Researcher: The target is a DUF5988 family protein from Lentzea: MTHHRVVLHGGPELSGTTRVCEVEDLSHSVKMIHGNGREHFTYSGATADVDGEELPRFDWVGRTKFAE

The starting nanobody, numbered sequentially along its chain, is: DVQLVESGGGLVQAGGSLRLSCAASGFTISKYLLYWGRQAPGKGREWVSGIDSITDNTAYASSVKGRFTISRDNAKNTLYLQMNNLKPEDTALYYCVKDRHPSQSDDPSPDEYDYWGQGTQVTVSS

Co-folded model of the target and the binder:
């Protein structure tokens, strides 16, 4: 399995938080748990510098809540 | 076929502990966001705790934070909920839930549909 080290950026409830993770496919969206919901990110086509490493950047596009 | 089978429920006195298990089949838990929900008698469903597959982040409802711990064992394809310091208010049918789409997906629509297990009853007596 090929994977990419990427950075997740943005989100109104995620204020200034940068998260590095590994993904299998840059063309697929990413969702991450946060509180009672999921934060969704999509590849920006750009990179960001994280501790001296240029990583593909995913940008926040929305939030969906869990069913309750 | 996707199946989620909960177990480990039972009758316990307040202050006690239980560990719930959710055995999954038909999909690989390491690729999905998973969570526990519960439904008390006569009440709506309540989200309890979740764990994602991308960052391994966990999250908890405020009513259970500090008392419940979600975890998973990818080798056994099983999700767990450790419940400590149980209260009568925790009495409910507990069920595990799988998001419709993997944590990485080419489907642009938001997840609005989850797969639910049958549930395991937890009853906390005072």
């Amino acid at each position: 399995m090929t994977h990419h080290r990427v950075v997740l950026h943005g989100g109104p409830e995620l204020s200034g938080t940068t998260r590095v993770c590994e993904v299998e496919d840059l063309s697929h969206s990413v969702k991450m748990i946060h509180g009672n919901g999921r934060e969704h990110f999509t590849y920006s086509g750009a990179t960001a510098d994280v501790d001296g490493e240029e990583l593909p950047r995913f940008d926040w596009v929305g939030r969906t809540k869990f069913a309750e | 076929d996707v199946q989620l089978v909960e177990s480990g429920g039972g009758l316990v006195q307040a202050g006690g502990s239980l560990r719930l298990s959710c055995a999954a089949s038909g999909f690989t838990i390491s690729k999905y966001l998973l969570y526990w929900g519960r439904q008390a008698p006569g009440k709506g469903r309540e989200w309890v705790s979740g764990i994602d597959s991308i960052t391994d982040n966990t999250a908890y409802a405020s009513s259970v934070k500090g008392r419940f711990t979600i975890s998973r064992d990818n080798a056994k394809n099983t999700l767990y909920l450790q419940m400590n310091n149980l209260k009568p208010e925790d009495t409910a049918l507990y069920y595990c839930v799988k998001d419709r789409h993997p944590s990485q997906s080419d489907d642009p629509s938001p997840d609005e549909y989850d797969y639910w297990g049958q549930g395991t009853q937890v009853t906390v007596s005072s």

Modeller: All structures and outcomes here are computed, with no measurements behind them.

Researcher: What does p.Gly50Arg/p.Ile51Phe/p.Asp52Glu do in the binder's CDR2?

Modeller: Gly50 and Ile51 graze target Ile33, while Asp52 rests against target Met32 and Ile33 and hydrogen-bonds to the latter's backbone. The variant is a poorer predicted binder, so the start remains the running best. No reliable pose emerges; the larger side chains may crowd this strand.

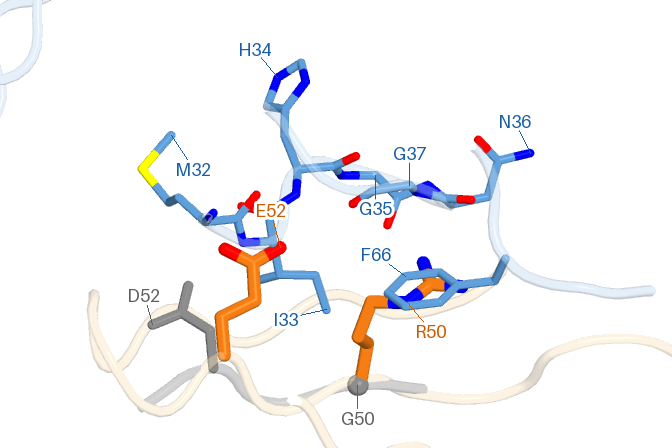
Overlay of p.Asp52Glu/p.Gly50Arg on the earlier pose near target Met32 and Ile33, with old side chains gray, new ones orange and target residues blue. These views use one predicted model apiece and draw its polar contacts as dashes; a bond that most other predictions lack is treated as absent in the text.

Researcher: And p.Gly50Asn/p.Asp52Thr/p.Asn57Tyr/p.Thr58Ser, in the same loop?

Modeller: The old residues all border target Ile33, Asp52 bonding to its backbone, and Asn57 also brushes target Arg19 and Met32. Predicted affinity falls sharply. The binder cannot be placed with confidence, perhaps partly because threonine cannot reproduce the aspartate's hydrogen bond.

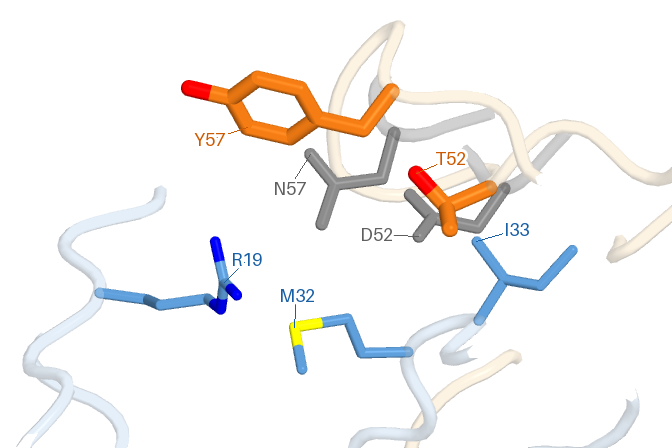
Overlay of p.Asn57Tyr/p.Asp52Thr near target Arg19, Met32 and Ile33.

Researcher: What about p.Leu33Trp/p.His101Leu/p.Pro102Leu?

Modeller: The binder's Leu33, in CDR1, lies against target Ile33 and Phe66. In CDR3, the His101 backbone bonds to target Lys31, which Pro102 skims. This comes out far behind in the prediction, without a dependable pose. Tryptophan may be too bulky, or losing proline may loosen the loop.

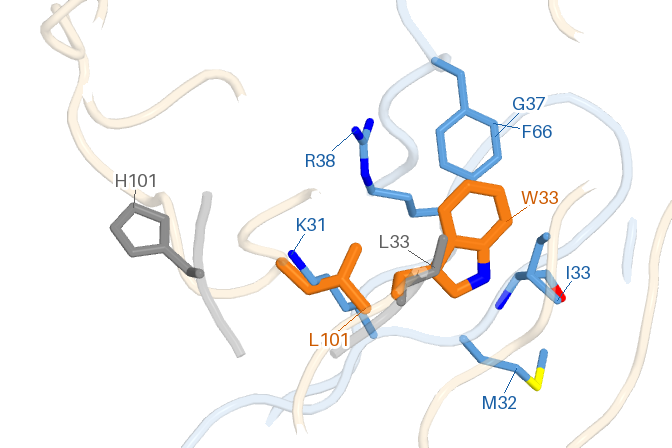
Overlay of p.Leu33Trp/p.His101Leu beside target Lys31, Ile33 and Phe66.

Researcher: How does p.Leu33Val/p.Tyr35Phe/p.Gln104Thr/p.Asp106Trp fare?

Modeller: Binder Leu33 and Tyr35 meet target Phe66. Gln104 and Asp106 touch target His28, and Gln104 bonds to the target backbone at Glu24, Asp25 and His28. The predicted loss is large, and the placement uncertain. Threonine may be too short for glutamine's bonds.

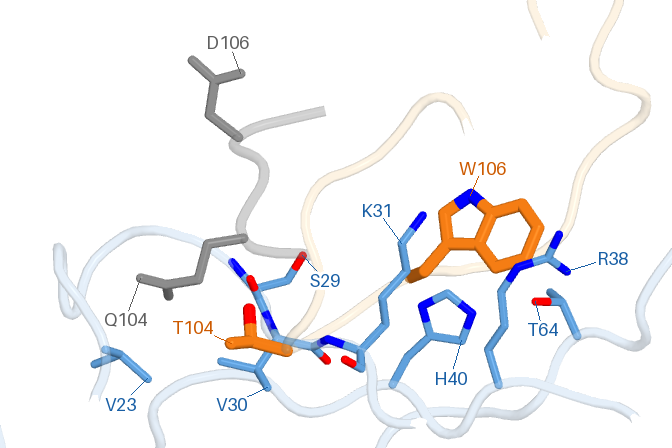
Overlay of p.Gln104Thr/p.Asp106Trp with target Val23, Ser29 and Val30.

Researcher: And p.Leu33Phe/p.Gly50Asn/p.Gln104Asn/p.Asp106Pro?

Modeller: Binder Leu33 and Gly50 sit by target Ile33, and Gln104 and Asp106 by target His28. This is a much poorer predicted binder, with no trustworthy pose. Asparagine keeps glutamine's amide but shortens its reach, and proline restricts the backbone; either could disturb CDR3.

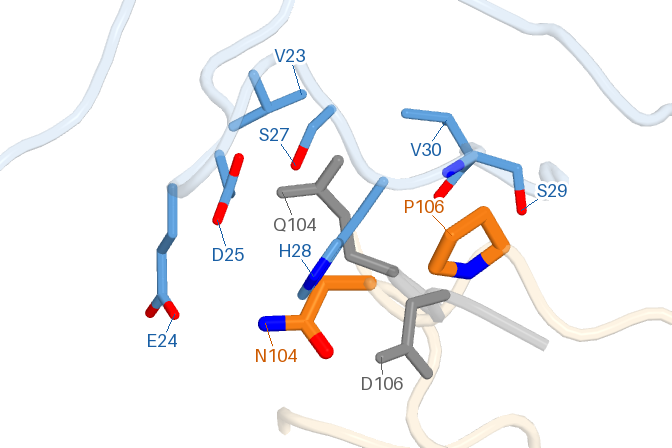
Overlay of p.Gln104Asn/p.Asp106Pro near target Glu24, Asp25 and His28.

Researcher: What happens with p.Asn57Gly/p.Asp106Ser/p.Glu112Ala?

Modeller: Asn57 lightly touches target Arg19, Met32 and Ile33, Asp106 leans on target His28, and Glu112 in CDR3 has no steady partner. The variant comes out ahead in the prediction and becomes the running best. Gly57 grazes only Ile33, Ser106 keeps the His28 contact, and Ala112 still lacks a partner, so the contacts do not explain the gain.

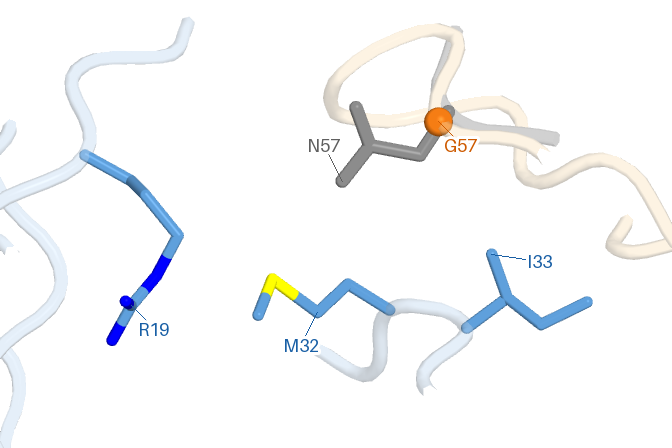
The replacement p.Asn57Gly beside target Arg19, Met32 and Ile33.

Researcher: On that background, what does p.His101Tyr/p.Pro108Leu/p.Pro110Leu/p.Asp114Leu do in CDR3?

Modeller: The His101 backbone bonds to target Lys31, Pro108 skims target Ser29, Pro110 rests on target Thr64, and Asp114 forms a salt bridge with target Arg38. Predicted affinity rises, and these replacements are carried forward. Tyr101 keeps the backbone bond, while Leu108 settles against target Ser29, Leu110 against target His40 and Gly62, and Leu114 against target Phe66. Binder Leu33 trades Phe66 for Lys31 and Arg38, and CDR2 loses some packing. The leucines' nonpolar contacts plausibly outweigh the lost bridge.

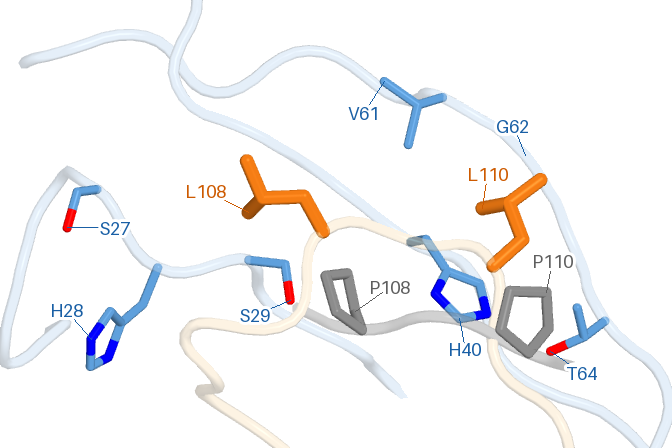
The replacements p.Pro110Leu/p.Pro108Leu near target Ser29, His40 and Gly62, with the old binder laid onto the new pose.

Researcher: What about p.Asp52Val/p.Ser105Asp/p.Asp107Glu/p.Ala112His?

Modeller: Asp52 bonds to the backbone of target Ile33, and the Ser105 and Asp107 backbones to target Ser29. Ala112 now touches target Thr64 and bonds through its backbone to target Arg38. The set is expected to reduce affinity greatly. No pose is convincing, but valine's inability to form side-chain hydrogen bonds may contribute.

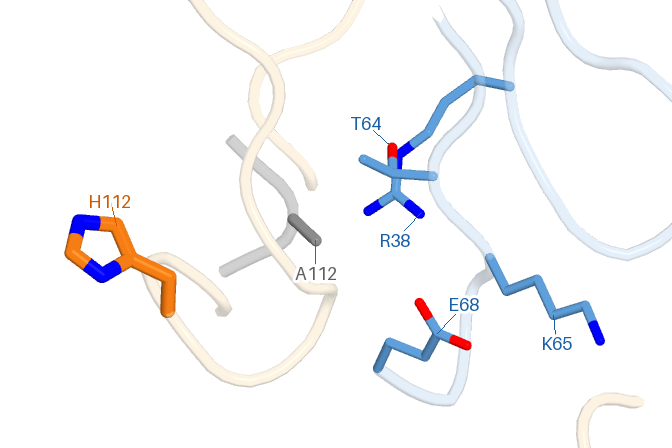
Overlay of p.Ala112His near target Arg38 and Thr64.

Researcher: And p.Asp99Asn/p.Ser103Thr/p.Leu110His/p.Leu114Phe?

Modeller: Asp99 in CDR3 forms salt bridges with target Lys31 and Arg38, and Ser103 pairs backbone to backbone with that lysine. The leucines cover target His40, Gly62 and Phe66. A large predicted loss follows, with the pose unresolved. Removing the negative charge between those basic residues is a plausible cause.

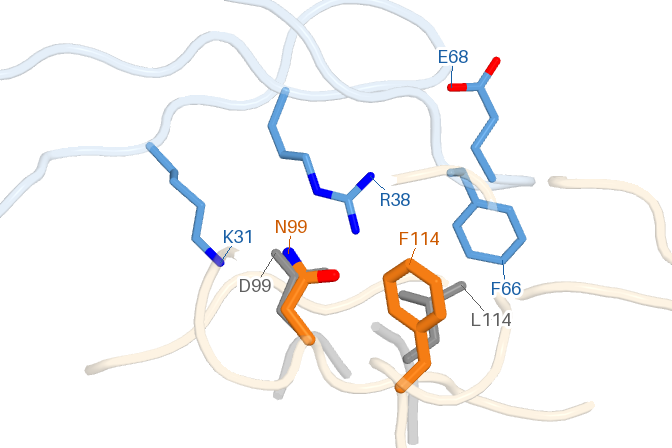
Overlay of p.Asp99Asn/p.Leu114Phe with target Lys31, Arg38 and Phe66.

Researcher: How about p.Gly50Ala/p.Asp99Asn/p.Ser103Arg/p.Asp111Ser?

Modeller: Asp99 and Ser103 hold target Lys31 as before, Gly50 grazes target Ile33, and Asp111 brushes target Arg38, His40 and Thr64. Predicted affinity falls steeply, and there is no reliable complex to inspect. Removing acids while adding arginine probably suits this positive patch badly.

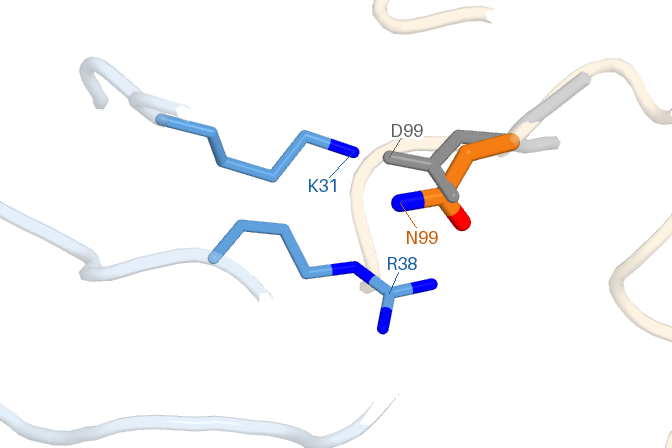
Overlay of p.Asp99Asn beside target Lys31 and Arg38.

Researcher: What comes of p.Leu34Met/p.Tyr35Trp/p.Ser53Ala/p.Tyr101Ser?

Modeller: In CDR1, Leu34 skims target Ile33, and Tyr35 lies against target Ile33 and Phe66. Ser53 has no steady contact, and the Tyr101 backbone bonds to target Lys31. This is a better predicted binder and the new running best. Trp35 keeps tyrosine's partners and adds target Asn36, Gly37 and Arg38. Met34 and Ala53 make no lasting contact, and Ser101 retains the backbone bond. The broader indole ring likely helps, although no variant isolates it.

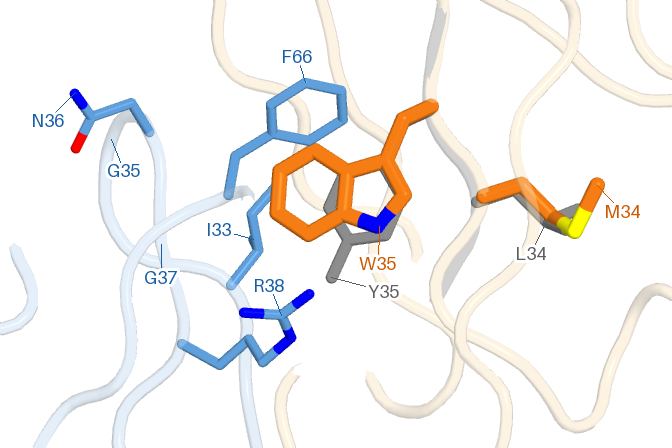
The replacements p.Tyr35Trp/p.Leu34Met with target Ile33, Asn36, Gly37, Arg38 and Phe66.

Researcher: From there, what does p.Asp99Phe/p.Ser101Glu/p.Ser106Gly/p.Asp107Asn do?

Modeller: Asp99 bridges target Lys31 and Arg38, Ser106 touches target His28, and the Ser101 and Asp107 backbones bond to target Lys31 and Ser29 respectively. The variant lands far behind in the prediction, with no credible placement. Phenylalanine cannot form the salt bridges, and Glu101 apparently does not compensate.

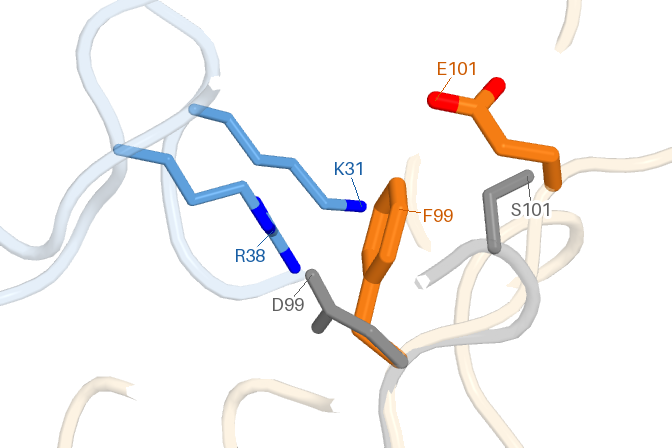
Overlay of p.Asp99Phe/p.Ser101Glu near target Lys31 and Arg38.

Researcher: And p.Trp35Asp/p.Ile54Phe/p.Gly57Ile/p.Val97Tyr?

Modeller: Trp35 spans the target patch around Ile33 and Phe66, and Val97 also meets that phenylalanine. Ile54 lightly touches target Cys21 and Val30 to Met32, and Gly57 target Ile33. The predicted loss is large. Asp35 forms a salt bridge with target Arg38, Phe54 has no steady partner, Ile57 meets target Thr17 and Ile33, and Tyr97 stays on Phe66. The bridge seemingly cannot repay the packing lost at binder positions 35, 55, 59 and 106.

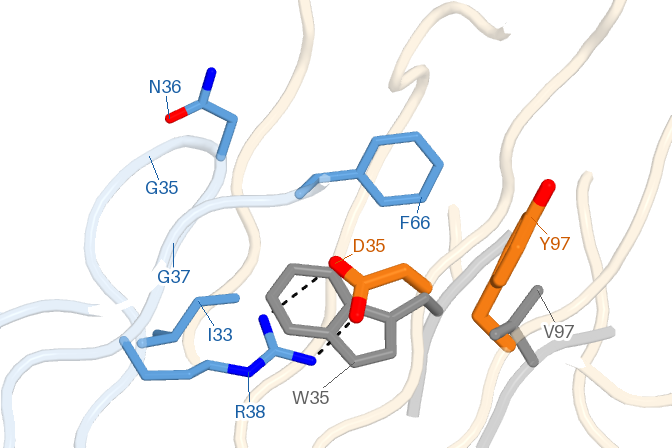
The replacements p.Trp35Asp/p.Val97Tyr near target Ile33, Arg38 and Phe66.

Researcher: What about p.Gly50Ile/p.Gln104Arg/p.Asp111Trp/p.Ala112Gln?

Modeller: Gln104 now bonds to the target backbone at Glu22 and Glu24 and rests on target Val23. Gly50 grazes target Ile33, Asp111 skims target Lys31, His40 and Thr64, and Ala112 contacts that threonine. These replacements are expected to reduce affinity substantially. The pose is undetermined; every side chain grows, so crowding is possible.

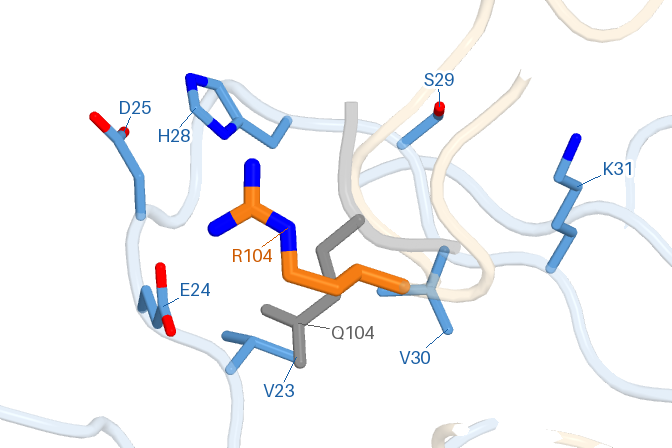
Overlay of p.Gln104Arg beside target Val23, Glu24 and His28.

Researcher: How does p.Trp35Tyr/p.Asp52Asn/p.Leu110Pro/p.Leu114Asp compare?

Modeller: Trp35 covers its broad patch, Asp52 bonds to target Ile33, Leu110 touches target His40, and Leu114 target Phe66 and Ala67. This is a far poorer predicted binder. Tyr35 reaches only Phe66, Pro110 just brushes target Thr64, and Asp114 regains its bridge to target Arg38. Asn52 preserves the hydrogen bond, so reduced packing is the likelier explanation.

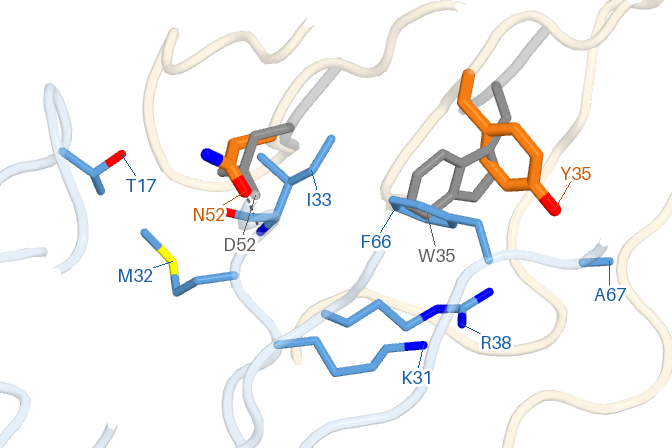
The replacements p.Trp35Tyr/p.Asp52Asn with target Met32, Ile33 and Phe66.

Researcher: And p.Trp35Tyr/p.Ser101Gly/p.Leu110Arg/p.Ala112Glu?

Modeller: Trp35 and Leu110 sit as just described, the Ser101 backbone bonds to target Lys31, and Ala112 meets target Thr64. Predicted affinity falls a long way. Gly101 and Glu112 keep those contacts, and Arg110 adds packing and a hydrogen bond at target Val61. However, Tyr35 again retains only target Phe66, and binder Leu108 leaves target His28. The smaller ring at 35 may be partly responsible.

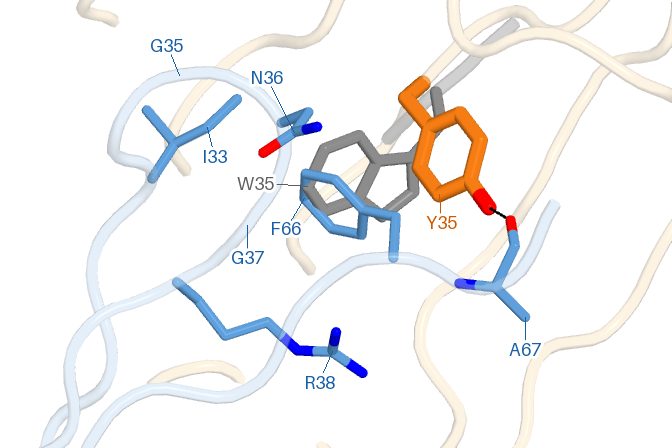
The replacement p.Trp35Tyr near target Ile33, Arg38 and Phe66.

Researcher: Which design is best overall?

Modeller: The one completed by p.Leu34Met/p.Tyr35Trp/p.Ser53Ala/p.Tyr101Ser is a far better predicted binder than the start, with a confidently modelled interface: DVQLVESGGGLVQAGGSLRLSCAASGFTISKYLMWWGRQAPGKGREWVSGIDAITDGTAYASSVKGRFTISRDNAKNTLYLQMNNLKPEDTALYYCVKDRSPSQSSDLSLDAYLYWGQGTQVTVSS

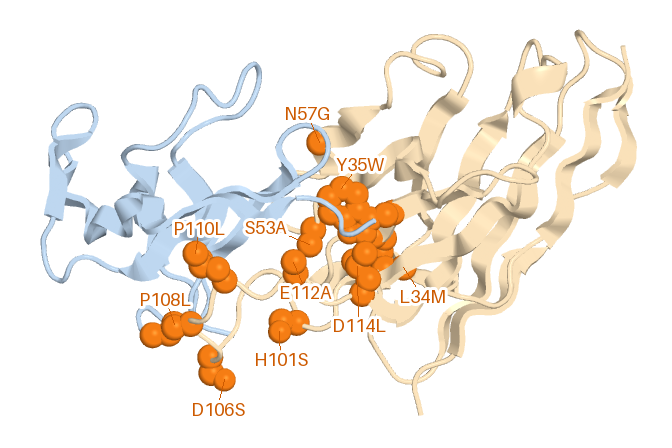
The whole final complex, with the target pale blue, the binder pale orange and side chains that differ from the start as orange spheres.

Researcher: What does this target want from a binder?

Modeller: The predictions favor broad nonpolar cover of target Ile33 and Phe66, supplied by binder Trp35 with Leu33, Trp47, Ala59, Val97, Leu114 and Trp116. They also favor leucines at binder positions 108 and 110, against target His28, Ser29 and His40.

The preferred polar contacts are an acid at binder position 99 for target Lys31 and Arg38, a short hydrogen-bonding side chain at 52 for the target Ile33 backbone, and glutamine's long amide at 104 for the target backbone around Glu24. Binder positions 101, 103, 105 and 107 hold target Lys31 and Ser29 through their own backbones, so loop shape probably matters there, and 101 keeps its bond with several different side chains.

The predictions argue against enlarging binder Gly50, neutralizing Asp99, replacing Gln104, shrinking Trp35, or trading packing at 35 or 114 for a salt bridge. Each of these changes comes bundled with others, so its individual effect remains an inference.